Reshaping a nanobody against a hemerythrin-like protein

An aspartate stands on a helix among aromatic side chains, alanines and threonines, offering a charged hydrogen-bond acceptor in the middle of the binding site. It belongs to the target, a hemerythrin-like domain-containing protein from Chloroflexota, and the binder is a nanobody of 122 residues. All structures and binding outcomes here are computed predictions, not laboratory measurements.

Target sequence: MPGDLFNFEMEFRLGIREIDEEHACLVNMINTVHNLISSGSKEEARRYFKETLANYVDEHFTHEEAYMERIGFPQVEEHRLIHARFKQTMQEILPKIDSLDESAFRAALTDTYTWIIQHIGKTDRRYVSYQRP

Starting nanobody: QVQLQESGGGLVQPGGSLRLSCAASGFTLDTAIMSWVRQAPGEGREWVSSITGALGFTYYADSVKGRFTIARDNVKNTLYLLMDSLKSDDTAVYYCAKNGDYDIGLGSYAYWGQGTQVTVSS

Predicted starting complex, target first:
Amino acid sequence: MPGDLFNFEMEFRLGIREIDEEHACLVNMINTVHNLISSGSKEEARRYFKETLANYVDEHFTHEEAYMERIGFPQVEEHRLIHARFKQTMQEILPKIDSLDESAFRAALTDTYTWIIQHIGKTDRRYVSYQRP
Amino acid sequence: QVQLQESGGGLVQPGGSLRLSCAASGFTLDTAIMSWVRQAPGEGREWVSSITGALGFTYYADSVKGRFTIARDNVKNTLYLLMDSLKSDDTAVYYCAKNGDYDIGLGSYAYWGQGTQVTVSS
């Protein structure tokens, strides 16, 4: 097996195919950064984090918010604020990514994964439960 | 080597406040997921709160949300738990814990302190 550190398991699936595919893609991108670090490709790992992973998170949030609007989820604005706070944190750290030592950069990667999994498991499930008949 | 030392526990009346501290050595707090975990007499350990390393995201158990605040001071390399509106159910030994590198989730605890007793009595 490849040296994947993070697994997207069945328990994180919401049952909405397009959303589940994007969540799995996010986890795969995190693993790509980890594998680049492990192979000694330090500059490429940081570039991928800043340019590919961070942008895909933005796109994913946009798609998820559109889904919530389409189904009429009443707390969509609260969910947008949660996404905005994560994006603000990313905006603050992204300019510093290249200057982080390896330990701090690995911590940023695991922090991102932890946030995504907690967000899926706690926050995203709220709109799954709402689905209109 | 990683060492964690808790302090700040004590006896307090219901509705009172305490601040717990955890002095860390052998690593810097901004490289780890740090957690507070508590254990009441005769019960299993219960996760209370976590703060992540470089990004500083915070997480709380439902039982303490709105009452407890996890914080850290990276200059002093010290983790805090600010506890307000304490209840008898909060009585426990409180531990500071550090995850291992790349551990996933909030339940991975590779290193522990000795604990500090918090007692909330009417």

Residues are numbered sequentially along each chain, not by an antibody scheme. The aspartate is target Asp111. In the starting model, the binder's CDR2 hydrogen-bonds to it through Thr52 and the backbone of Gly53, Ala54 and Leu55, while CDR3 covers nearby helical surface and a loop. Each mutant is made from the baseline, the best design so far, which at first is the starting nanobody.

Q: Assume F57S is introduced into CDR2. Is binding predicted to drop?

A: Yes, it is predicted to drop. Binder Phe57 lies against target Phe86, Thr89, Asp111 and Trp115, and with serine the complex cannot be modelled reliably. A small polar side chain is probably a poor cover for this aromatic patch. Phe57 stays.

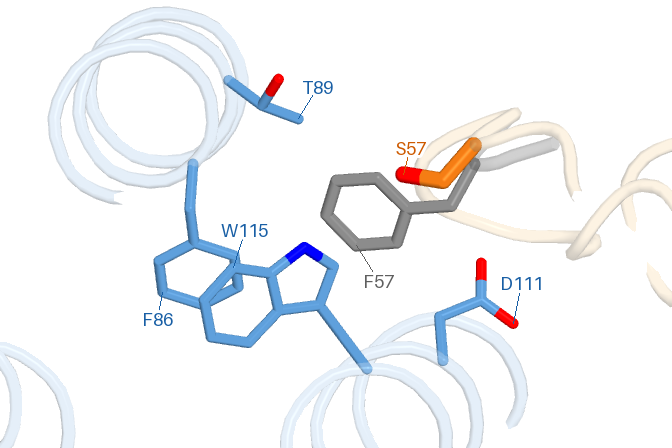
F57S is laid onto the baseline pose beside target Phe86, Thr89, Asp111 and Trp115, with the old side chain gray, the new one orange and target residues blue. These views use one predicted model apiece and draw its polar contacts as dashes; the text goes by what most predictions agree on, which may be fewer bonds.

Q: How does A54L+I104V look for binding?

A: Very promising: predicted binding improves greatly. In CDR2, Ala54 touches target Ala107 and Ala108. Leucine keeps these contacts and the backbone bond to Asp111, and also reaches target Ile93, Leu100 and Ala104. In CDR3, Val104 retains target Leu5 and Tyr113 but gives up Phe6, while binder Thr52 gains target Thr114. Leucine's wider hydrophobic coverage is a plausible cause, though neither substitution is tested alone. This mutant becomes the baseline.

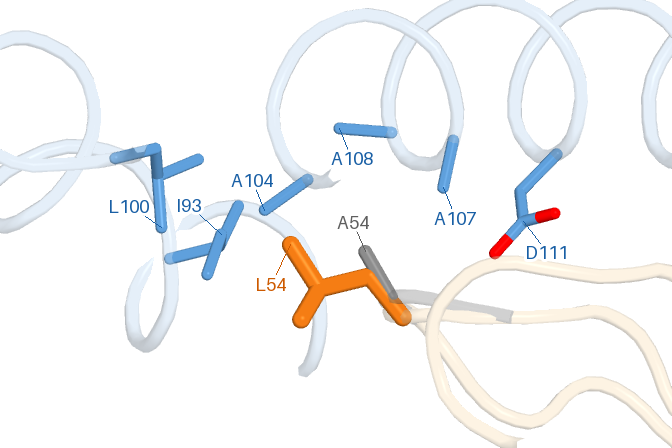
A54L is shown with target Ile93, Leu100, Ala104, Ala107, Ala108 and Asp111.

Q: True or false: I33H+G53Y+L54N would cost the binder some of its binding.

A: True, and the predicted loss is large. In the baseline, CDR1's Ile33 grazes target Asp111 and Thr114, Gly53 bonds to Asp111 through its backbone, and Leu54 covers the hydrophobic patch. The mutant has no dependable placement. Tyrosine may crowd the turn, and asparagine may be too polar for the patch, but their effects cannot be separated from histidine's. None is kept.

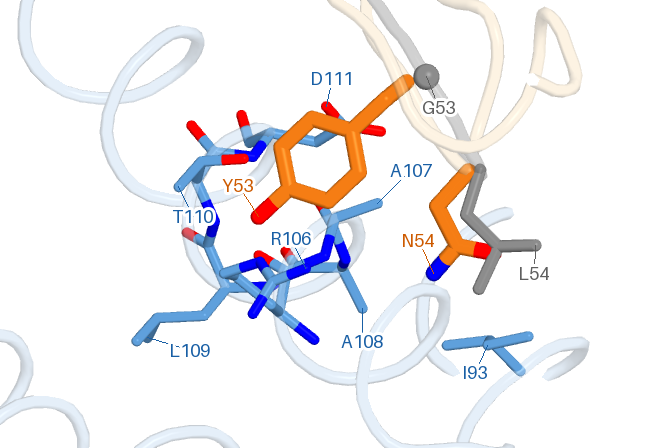
L54N and G53Y are laid onto the baseline pose near target Ile93 and Arg106 through Asp111.

Q: Compare F57S+Y102K with the baseline: which is predicted to bind more tightly?

A: The baseline, by a wide margin, so it stands. The mutant removes Phe57's ring from the aromatic patch and replaces CDR3's Tyr102, which rests on target Arg106. No convincing complex emerges. F57S has already hurt alone, and lysine near arginine may add charge repulsion.

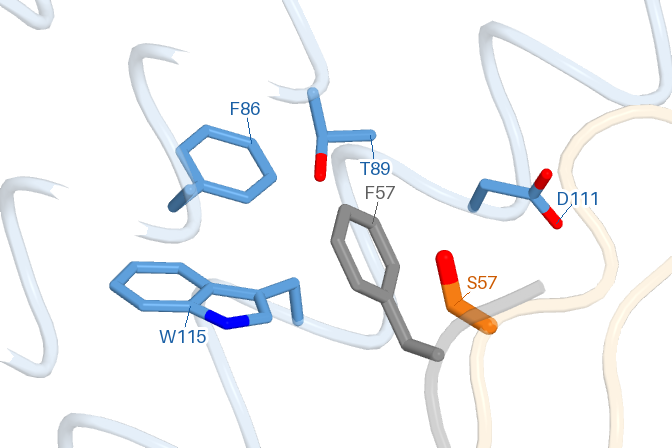
F57S is shown with target Phe86, Thr89, Asp111 and Trp115.

Q: What would you expect T52Y+L106R to do to the strength of binding, if anything?

A: It is predicted to weaken it severely. Binder Thr52 hydrogen-bonds to target Asp111 and touches Thr114, while CDR3's Leu106 lies on target Thr114 and Gln118. The mutant's position is too uncertain to assign contacts. Tyrosine may not fit where threonine does, and arginine brings charge to an uncharged contact. Both are discarded.

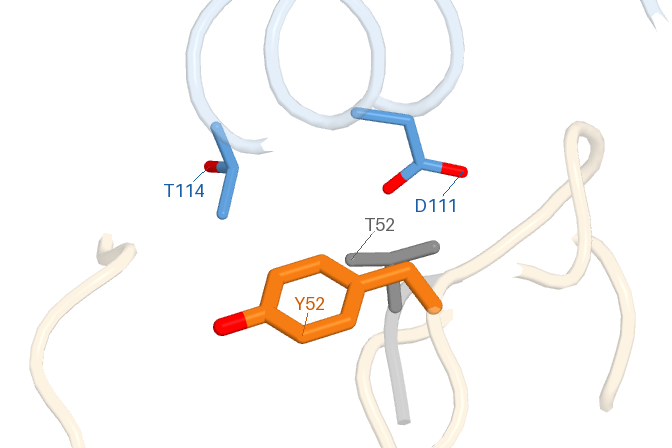
T52Y is shown with target Asp111 and Thr114.

Q: What is the expected binding outcome of T31S?

A: Probably unchanged binding. Thr31 in CDR1 rests against target Ser103, whereas serine only brushes Ser103 and Ala107, and binder Leu54 loses target Ala108. Threonine's methyl group seems to matter little here. The baseline keeps Thr31.

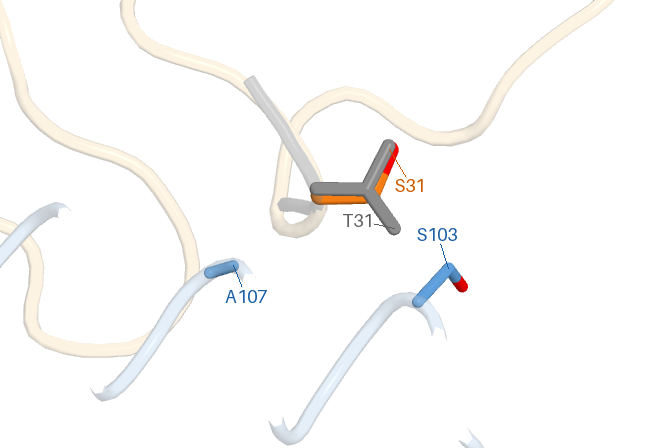
T31S is shown with target Ser103 and Ala107.

Q: Suppose T31R+Y59T+Y102H is introduced. Is binding predicted to fall?

A: Yes, a fall is predicted. Arg31 adds a salt bridge to target Asp101, a hydrogen bond to Ser103 and contact with Ala104, and binder Asp62 pairs with target Lys122. However, Y59T in CDR2 keeps target Gln118 but loses Thr114, and Y102H gives up Arg106 with no steady replacement. The new polar contacts apparently fail to repay the lost tyrosine packing, perhaps because exposed charges are already well solvated. The baseline holds.

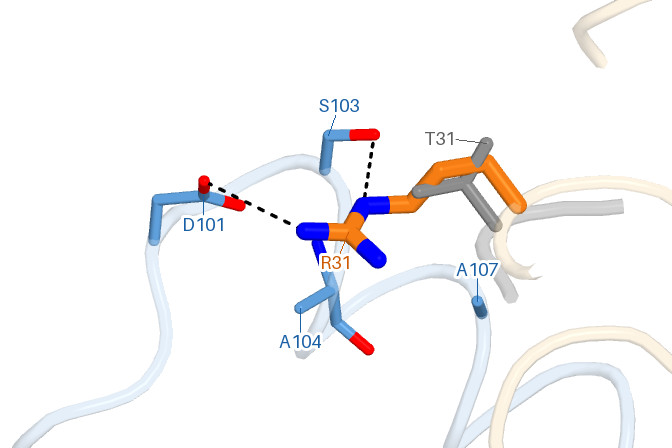
T31R is shown with target Asp101, Ser103, Ala104 and Ala107.

Q: How does F57I+L106S look for binding?

A: Very poor: predicted binding deteriorates sharply. Phe57's contact with the aromatic patch and Leu106's with target Thr114 and Gln118 are altered together, and no reliable pose results. Isoleucine is hydrophobic but lacks a flat ring, and serine offers little packing surface. Either could be responsible, and neither is kept.

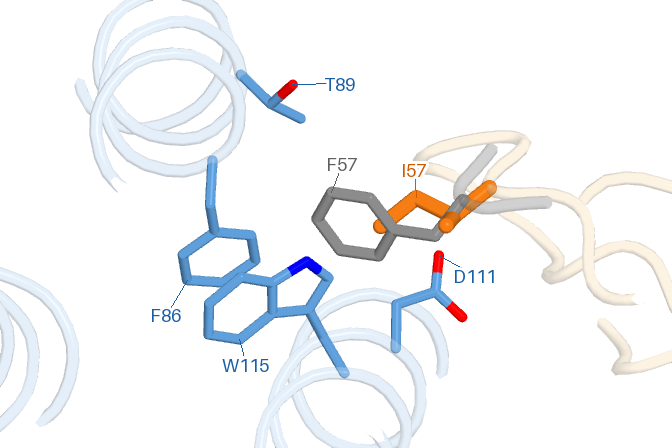
F57I is shown with target Phe86, Thr89, Asp111 and Trp115.

Q: True or false: G53W+G105D would cost the binder some binding.

A: True; much of the predicted binding is lost. Both glycines make backbone hydrogen bonds, Gly53 to target Asp111 and CDR3's Gly105 to target Thr114. The mutant cannot be placed with confidence. A backbone this close to a helix probably leaves little room for a side chain. The glycines stay.

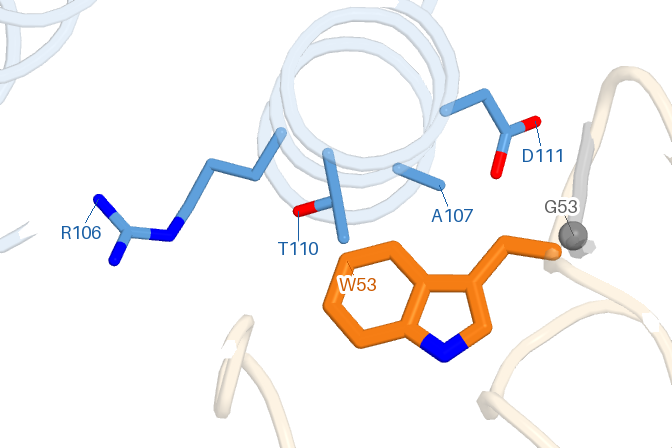
G53W is shown with target Arg106, Ala107, Thr110 and Asp111.

Q: Between G105E and the baseline, which is modelled as the tighter binder?

A: The baseline, which is retained. Glu105 loses glycine's backbone bond to target Thr114 and finds no lasting contact, and binder Val104 loses target Leu5. This lone substitution supports the idea that glycine lets CDR3 sit close to the helix, although bulk and charge are not distinguished.

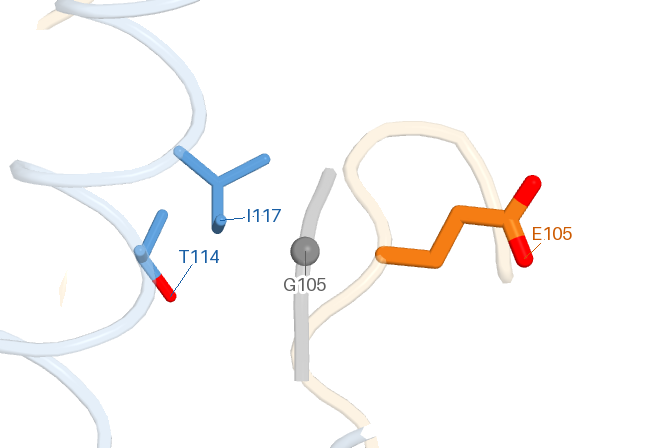
G105E is shown with target Thr114 and Ile117.

Q: What, if anything, would you expect G56L to do to binding?

A: It is predicted to strengthen it. This CDR2 position only skims target Asp111, as either glycine or leucine. Elsewhere, binder Val104 gains target Thr114, Thr52 loses it, and Leu54 loses target Ile93. These contacts do not explain the gain, though leucine might restrict the loop's flexibility. G56L joins the baseline.

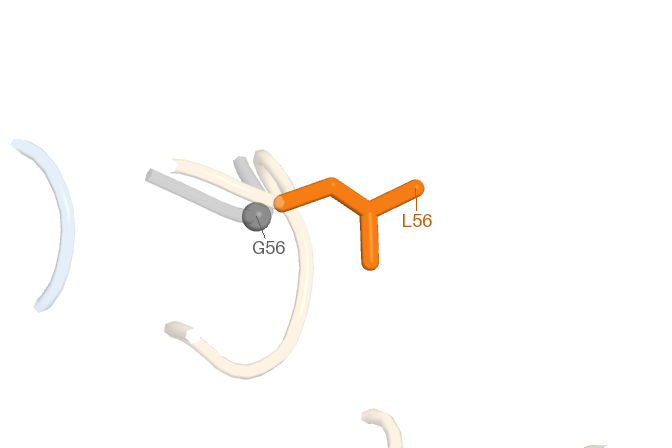
G56L is shown with no target residue close enough to draw.

Q: What binding outcome is expected of T31S+I33L+L106G?

A: Probably much diminished binding. Ser31 loses threonine's faint contacts with target Ser103, Arg106 and Ala107. Leu33 only grazes target Thr114, against which Ile33 now packs, and Gly106 lets go of Thr114 and Gln118. The pose shifts: binder Tyr102 trades target Arg106 for Thr110 and Tyr113, Val104 loses target Phe6 and Thr110, and Thr52 regains Thr114. As T31S alone is roughly neutral on an earlier baseline, lost packing at positions 33 and 106 is the likelier cause. The mutant is dropped.

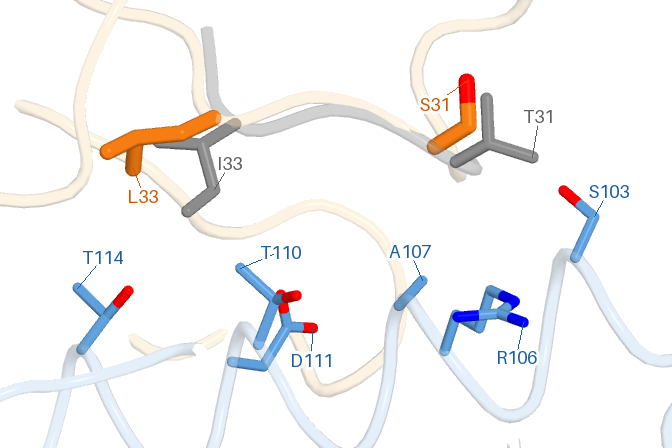
I33L and T31S are shown with target Ser103, Arg106, Ala107, Thr110, Asp111 and Thr114.

Q: Assume L29F+T31S+G105E is introduced. Is binding predicted to drop?

A: Yes, it is predicted to drop. CDR1's position 29 has no stable target contact before or after, and Ser31 keeps threonine's light touches. Glu105 again forfeits the backbone bond to target Thr114, the likely cause given its effect alone. Binder Thr52 gains target Thr114 and Tyr102 gains target Leu5, but the baseline remains.

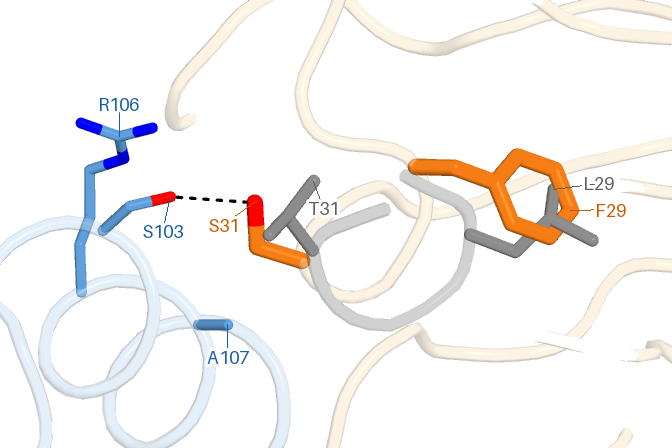
T31S and L29F are shown with target Ser103, Arg106 and Ala107.

Q: How does L29F+T31S+S108R look for binding?

A: Promising: predicted binding improves. Phe29 makes no steady contact, Ser31 brushes only target Ala107, and CDR3's Arg108 just reaches target Phe6, where serine had no regular partner. Binder Tyr102 gains a hydrogen bond to target Ser103 and packing with Ala107, while Val104 loses target Thr114. The benefit may be indirect, through a better seated Tyr102, and no single substitution can claim it. All three enter the baseline.

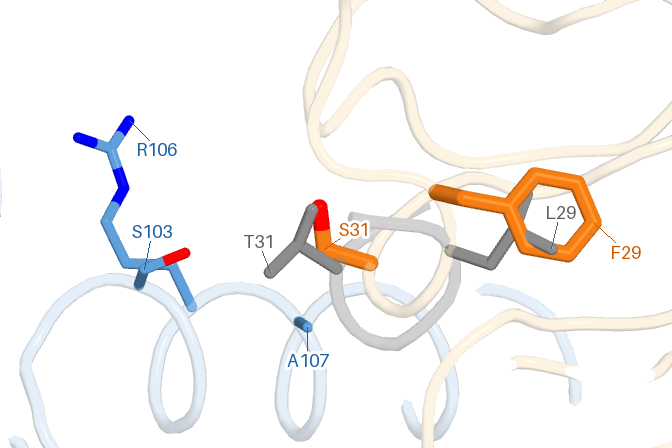
T31S and L29F appear beside target Ser103, Arg106 and Ala107.

Q: True or false: D101N in CDR3 would cost the binder some binding.

A: True, with a large predicted loss. Neither aspartate nor asparagine at binder position 101 steadily touches the target. Elsewhere, Ile33 loses target Thr114 and Tyr102 loses its bond to target Ser103. Yet Leu54, Tyr59 and Tyr102 gain target Ile93, Thr114 and Leu5 respectively, and binder Lys65 is no longer near the like charge of target Arg126. These mixed changes do not account for the size of the loss; the aspartate may help hold CDR3 in shape. It stays.

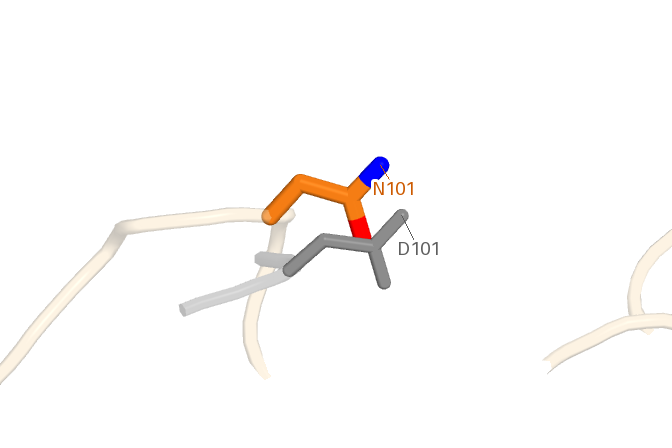
D101N is shown with no target residue near enough to draw.

The best design overall carries L29F+T31S+A54L+G56L+I104V+S108R. Its interface is modelled with confidence, and it is predicted to bind far better than the start.

Final nanobody: QVQLQESGGGLVQPGGSLRLSCAASGFTFDSAIMSWVRQAPGEGREWVSSITGLLLFTYYADSVKGRFTIARDNVKNTLYLLMDSLKSDDTAVYYCAKNGDYDVGLGRYAYWGQGTQVTVSS

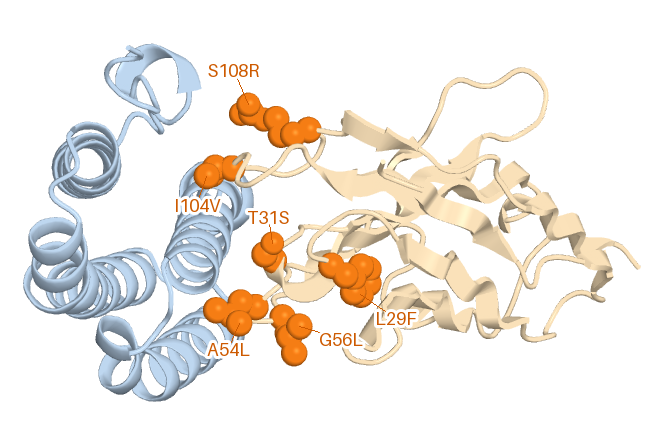
The whole final complex has the target in pale blue and the binder in pale orange, with side chains that differ from the start as orange spheres.

The predictions favor a binder whose CDR2 holds target Asp111 through Thr52 and backbone hydrogen bonds, flanked by hydrophobic side chains: leucines at 54 and 55, and phenylalanine at 57 against target Phe86 and Trp115. Around target Thr114 and Gln118, they favor binder Ile33, Tyr59 and Leu106 for packing, and Gly105 for a close backbone approach. Binder Tyr102 lays its ring on target Arg106, and a compact hydrophobic residue at 104 meets target Phe6 and Tyr113. Binder Leu56 and Asp101 are preferred despite little or no direct contact, while position 31 accepts serine or threonine.

The predictions disfavor serine at 57, glutamate at 105 and asparagine at 101. Less certainly, since the evidence comes from combined substitutions, they argue against bulky rings at 52 and 53, a polar residue at 54, and replacing Tyr102 or Leu106. Added salt bridges do not appear to make up for lost packing on this surface.